Fitting a nanobody to the helix and strand surface of YoeB

A surface that mixes hydrocarbon, charge and exposed backbone asks several things of a binder at once: it must cover the nonpolar groups without leaving the polar ones short of partners. Such a site lies on the bacterial putative mRNA interferase YoeB, where the edge of a strand runs beside helices bearing leucine, isoleucine, lysine and glutamate. Every structure and binding outcome here is a prediction from a modeled interface, not a measurement.

Target sequence: MSYHLEFSDQTKIDIAFHKKAGDKAILKKLNSLLEELSEHPRTGTGQIEILKYYAEETFSRRINREHRLIYRIREETVQVLVLSAYGHY

Starting nanobody (VHH): QVQLQESGGGLVQAGGSLRLSCTTSGFTSSINAISWFRQAPGEEREFVGRIIIVVGLARYADSVKGRFTISRDNAKNTFYLQMNSLKTEDTAVYYCAASRGLTRYDYWGQGTQVTVSS

In silico complex, binder last:
């Protein structure tokens, strides 16, 4: 089963930053996390957390010590909305 | 509607190189990945590699790692598969596929034949 990924404008900016910084380890981890999100968005690597202060169920996965991948799951449309990929909450 | 067309296939000697193109039309921001597959007669379709568009970093099947490279022409709606150090085992019809997710292959090209002679 494969979820459609939607990327926010903020996520595109964040990923562009990581590409400009030339950090291949972050980009490889992003590839891995995004593949996991498309296959099984509720399980996998990155020390998955549910962020409590959002009105809508929102997930965090660790990219590295400094950066998190923030996303939401839409089961009705089989989608994952990727909200950011820089910094941490 | 997204349409894909492969080109650049042909006959090449073992050890040689070939570059395939996947030309896209109707490409929308909802397309997240381009993948390459290949299929030899009587065999199942085999994953070759994938590029996640927003990341721009590709990953490859072990059988082609270090020999094949996926790239994109940002000025054109074209993705490339550069195949180096070709082996007779690389002989197959090569397909590109576009995904709205990463591993759901929503759109496929018609394929291009690659034949590697010894």

Numbering is sequential along each chain and follows no antibody scheme. At the start, the binder's CDR1 loop meets the target's strand at Leu5 and Phe7. CDR2 lies along the helix carrying target Leu27, Asn31, Leu34 and Glu35, and CDR3 reaches from Ser38 and Glu39 of that helix to the target's N terminus. Each trial is compared with the working design, the best design up to that point.

1. The swap L102R, in CDR3, is predicted to bind far more weakly. The original leucine rests against target Leu5, Leu34, Glu35 and Ser38, where strand meets helix. With arginine, no reliable binding arrangement emerges. Although a glutamate is nearby, a long, charged side chain probably suits the two target leucines poorly.

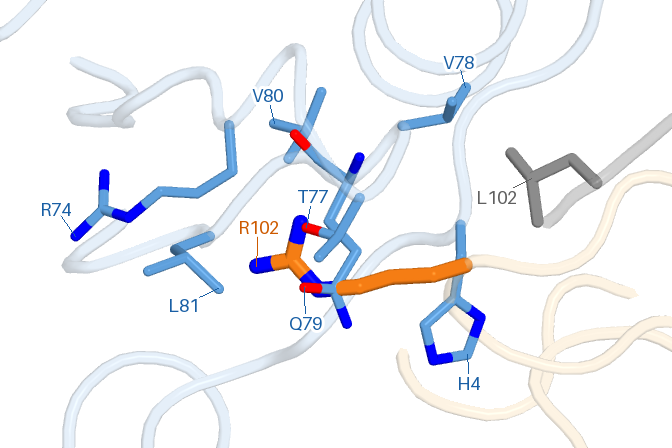
L102R laid onto the earlier design's pose, with the old side chain gray, the new one orange, and target residues including His4, Arg74 and Gln79 blue. In every panel, a dashed line is a polar contact in that particular model; the text goes by what most predictions agree on, which may be fewer bonds.

2. L102N is also expected to hurt badly. The complex cannot be modeled with confidence, so asparagine has no dependable contacts to compare with those of leucine. Since it is neutral and not much smaller, the result suggests that polarity is unwelcome here even without a charge.

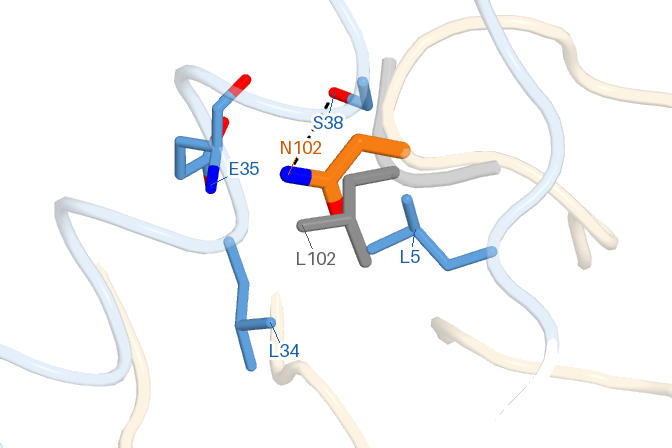
L102N beside target Leu5, Leu34, Glu35 and Ser38.

3. The pair S30N/L102G is predicted to be very harmful. In CDR1, Ser30 only grazes target Glu6, and Asn30 finds no lasting partner. Gly102 makes a backbone hydrogen bond to target Ser38 but gives up all of the leucine's packing, while binder Val55 gains contact with target Asn31. The missing leucine is the likelier cause, though this trial cannot separate the swaps.

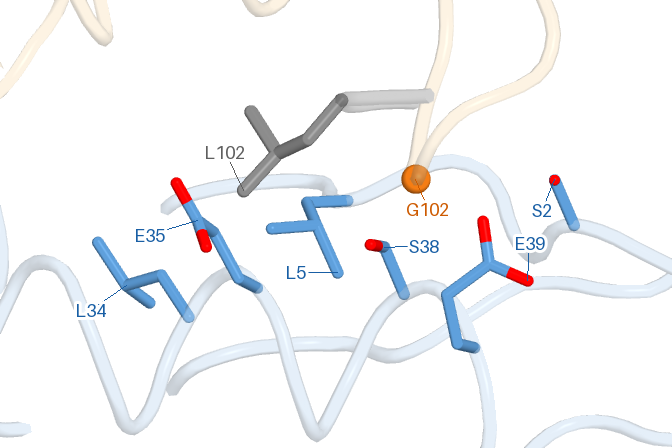
L102G with target Ser2, Leu5, Leu34, Glu35, Ser38 and Glu39.

4. T103S, in CDR3, is predicted to be harmless but no improvement. Serine keeps the hydrogen bond to target Glu39, but loses threonine's packing there and its hydrogen bond to target Ser2. Gains elsewhere may compensate: binder Leu57 now leans on target Asn31, and binder Leu102 makes a backbone hydrogen bond to target Ser38. Threonine stays.

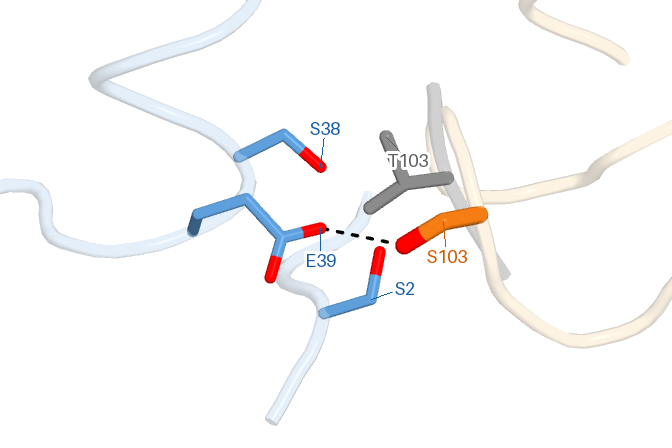
T103S near target Ser2, Ser38 and Glu39.

5. With L102Y, the nanobody is predicted to bind much more weakly. No convincing placement on the target is found. Tyrosine offers ample nonpolar surface, but its rigid ring and hydroxyl may not fit where leucine meets target Leu5 and Leu34.

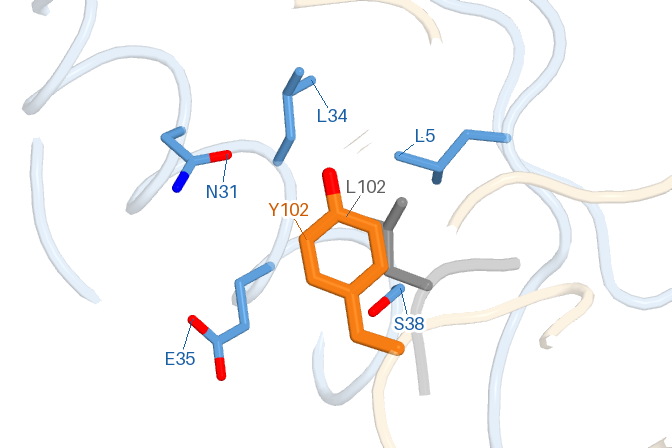
L102Y among target Leu5, Asn31, Leu34, Glu35 and Ser38.

6. L102S is expected to hurt severely. Again the bound arrangement is uncertain, and a short, polar serine is presumably unable to cover the target's leucines. Together, the swaps at this position suggest a need for both the shape and the nonpolar character of leucine. The starting sequence remains the working design.

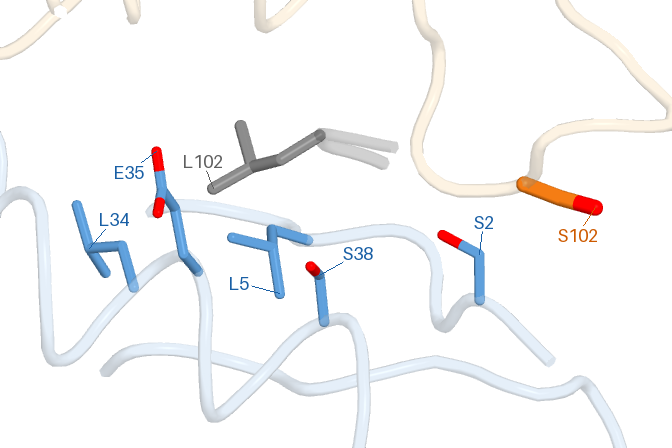
L102S laid onto the earlier design's pose, with target Ser2, Leu5, Leu34, Glu35 and Ser38.

7. N32M/T103K is predicted to bind more tightly and becomes the working design. In CDR1, Asn32 hydrogen bonds to the backbone of target Leu5 and touches Phe7. Met32 instead lies against target Leu5, Leu34 and Ser38, while binder Leu102 leaves those two leucines and gains a backbone hydrogen bond to Ser38. In CDR3, Lys103 still packs against target Glu39, though without threonine's hydrogen bond to it, and makes a backbone hydrogen bond to target Ser2. CDR2 adjusts too: Ile52 reaches target Glu35, Arg59 hydrogen bonds to target Ser32, and Leu57 loses its backbone bond to target Asn31. Flexible, nonpolar methionine plausibly suits the leucine patch, but the credit belongs to the pair.

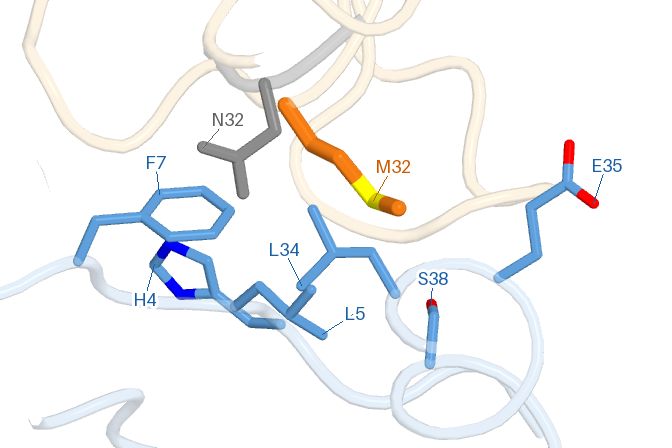
N32M with target His4, Leu5, Phe7, Leu34, Glu35 and Ser38.

8. In CDR2, L57D is predicted to be very harmful. Leu57 covers target Leu27, Lys28 and Asn31, whereas the aspartate variant has no trustworthy bound structure. Any attraction to the lysine seems insufficient to pay for lost packing and a carboxylate placed near hydrocarbon.

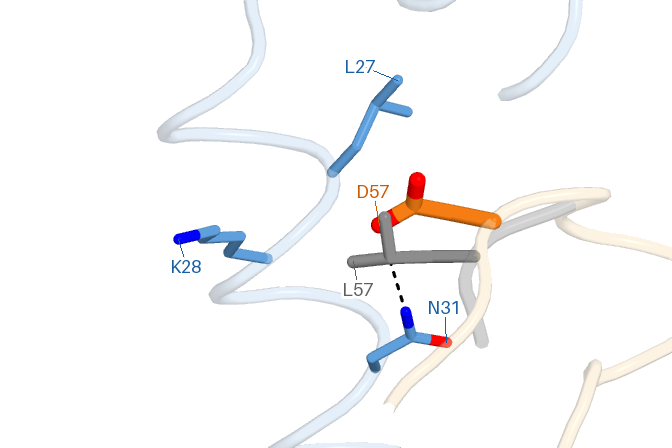
L57D facing target Leu27, Lys28 and Asn31.

9. V54I, also in CDR2, is expected to help and is carried forward. In the working design, valine contacts target Phe7 and Ile15. Isoleucine keeps both and also reaches target Lys12. Its extra carbon probably extends the nonpolar fit, since a lysine offers a hydrocarbon stem as well as a charged tip.

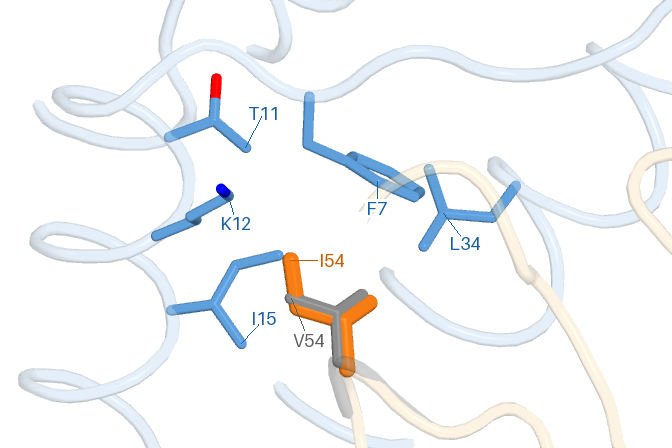
V54I with target Phe7, Thr11, Lys12, Ile15 and Leu34.

10. The S29Y/R100G variant is predicted to bind far more weakly. Ser29 in CDR1 brushes target Lys12, and tyrosine makes no persistent contact. In CDR3, Gly100 preserves the hydrogen bond between its backbone and that of target Leu5, but lacks arginine's packing against target His4. Binder Arg59 also parts from target Ser32, and binder Leu102 from target Glu39. Lost packing and a looser CDR3 could be responsible, but so could the bulky tyrosine.

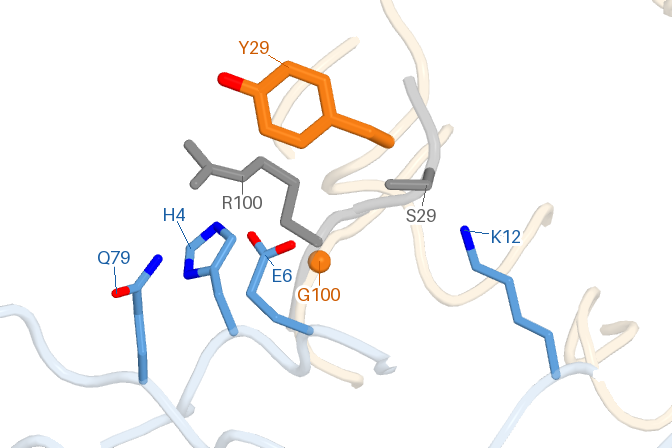
S29Y/R100G with target His4, Glu6, Lys12 and Gln79.

11. I34M, in CDR1, is expected to hurt greatly. Neither side chain holds a contact with the target, so direct contacts do not explain the result. Binder Leu57 loses its packing against target Asn31, and binder Arg59 its bond to target Ser32, which hints that Ile34 supports the binding loops from within the nanobody.

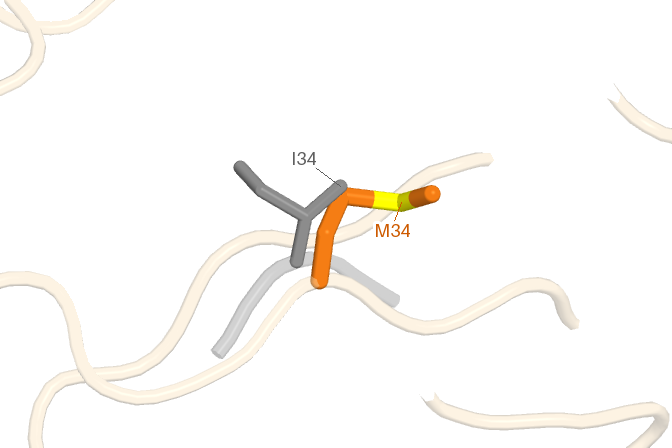
I34M, with no target residue close enough to be drawn.

12. S29T leaves predicted binding about the same and is not kept. Threonine settles against target Lys12, which serine only skims. An added contact at the apparent rim of the site need not bring a net gain.

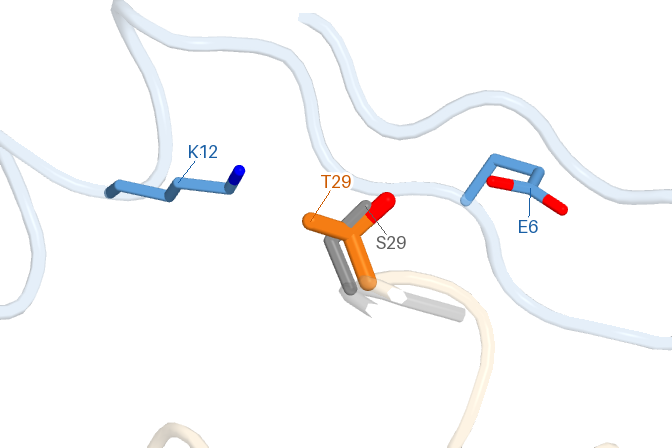
S29T near target Glu6 and Lys12.

13. I52Y, in CDR2, is predicted to be strongly harmful. Isoleucine sits against the target helix at Asn31 and Glu35, and with tyrosine the binder cannot be placed reliably. The ring is probably too large for this close approach.

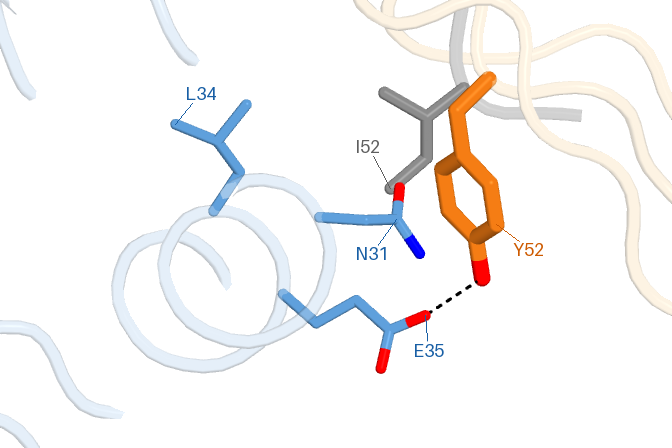
I52Y beside target Asn31, Leu34 and Glu35.

14. With M32G, the design is predicted to bind much more weakly. Glycine retains none of methionine's contacts with target Leu5, Leu34 and Ser38. Binder Leu102 returns to the two leucines and binder Leu57 regains its backbone bond to target Asn31, but binder Arg100 loses its hold on target His4 and Leu5, and binder Arg59 its bond to target Ser32. This single swap shows that Met32 matters in the working design, perhaps both by covering the patch and by helping to position CDR3.

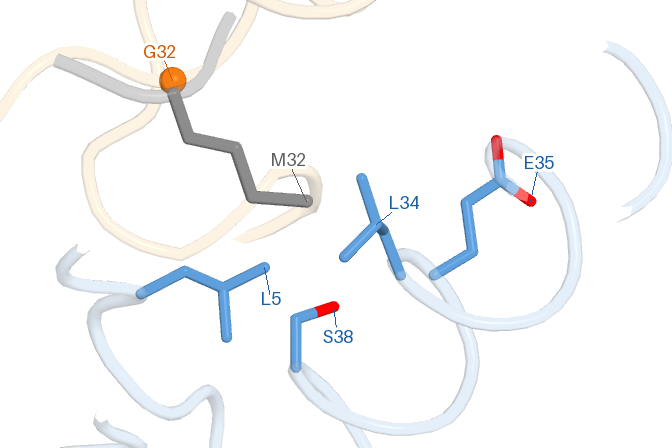
M32G with target Leu5, Leu34, Glu35 and Ser38.

15. S30N alone is predicted to be harmless, without a clear benefit, and is not adopted. Serine makes glancing contact with target Leu5 and Glu6, while asparagine hydrogen bonds to Glu6, possibly just replacing a bond to water. The result points toward L102G as the culprit in trial 3, although the surrounding sequence has since changed.

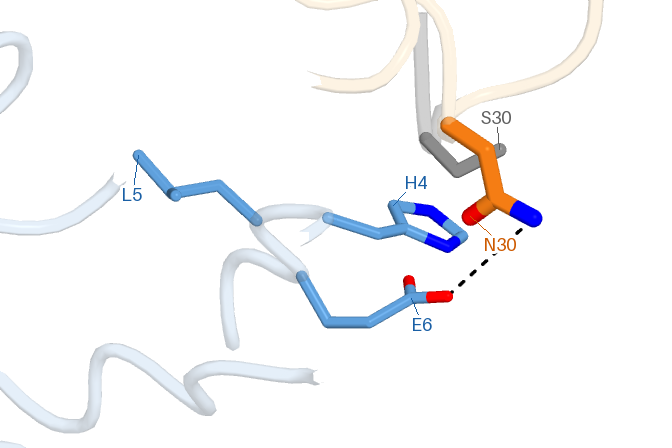
S30N alongside target His4, Leu5 and Glu6.

16. The CDR3 pair R100N/R104V is expected to hurt badly. Asn100 makes a backbone hydrogen bond to target His4, replacing arginine's packing there and its backbone pairing with target Leu5. Val104 scarcely reaches target Ser2, on which Arg104 rests. Among several shifts elsewhere, binder Met32 withdraws from target Leu34 and Ser38, which binder Ile52 and Leu102 respectively take up. The interface appears to settle less favorably, but neither swap can be blamed alone.

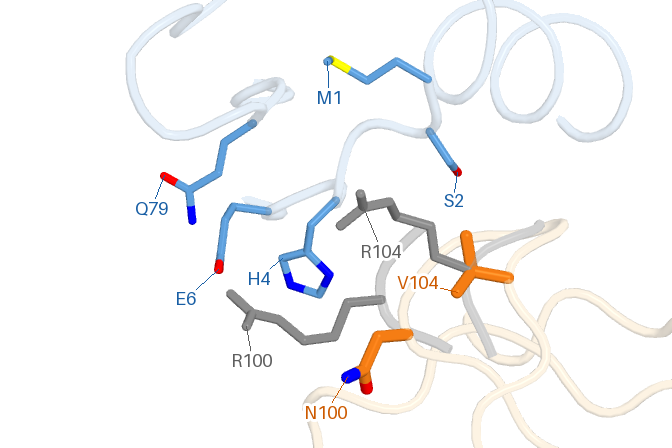
R100N/R104V with target Met1, Ser2, His4, Glu6 and Gln79.

17. R104S is predicted to be helpful and joins the working design. Arginine's packing against target Ser2 gives way to faint contact with Ser2 and His4, so the contacts do not account for the gain. One possibility is that a small, neutral residue avoids the cost of confining a long, charged one near the target's N terminus.

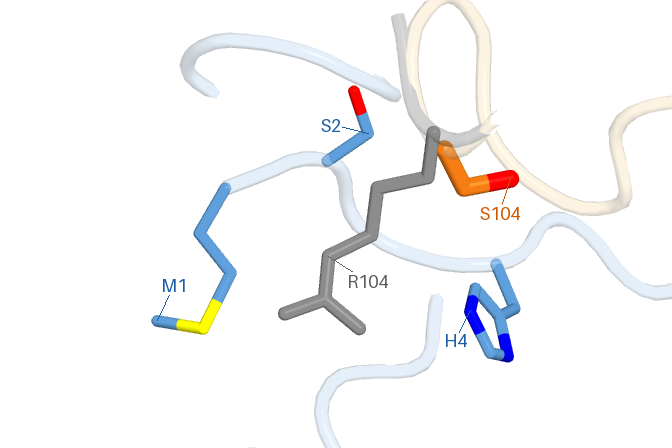
R104S near target Met1, Ser2 and His4.

The best design overall carries N32M/V54I/T103K/R104S. It is predicted to bind far more tightly than the start, and its interface is modeled with confidence.

Final sequence: QVQLQESGGGLVQAGGSLRLSCTTSGFTSSIMAISWFRQAPGEEREFVGRIIIIVGLARYADSVKGRFTISRDNAKNTFYLQMNSLKTEDTAVYYCAASRGLKSYDYWGQGTQVTVSS

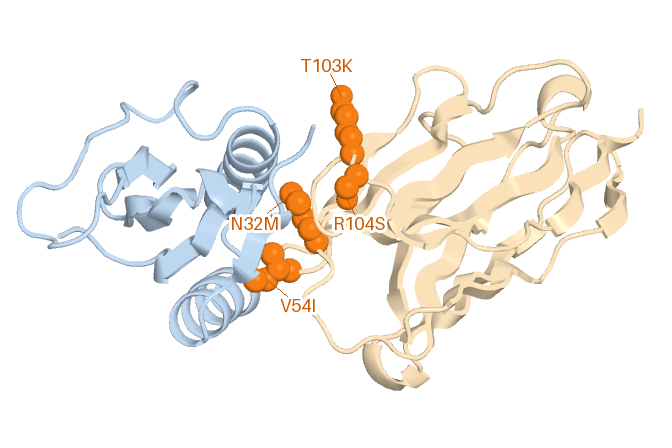
The whole final complex, with the target pale blue, the binder pale orange, and side chains that differ from the start as orange spheres.

For this target, the predictions favor a binder with closely fitted, nonaromatic hydrophobic side chains at the center. Binder Met32 covers target Leu5 and Ser38, and binder Ile54 meets target Phe7, Lys12 and Ile15. Binder Ile52, Val55, Leu57 and Leu102 line the target helix from Leu27 to Glu39, joined by binder Arg59 at Glu35, although Val55 and Arg59 are untested.

Toward the target's N terminus, the favored binder keeps Arg100, which packs against target His4 and pairs with the backbone of target Leu5. It also has a small serine at 104 and a lysine at 103, whose benefit is seen only together with Met32. Modest polar swaps at binder positions 29 and 30 make little predicted difference. The predictions argue against charged, polar or aromatic replacements for Leu102, an acid at 57, a bulky ring at 52, removal of the side chain at 32, and disturbance of Ile34, even though it makes no steady contact with the target.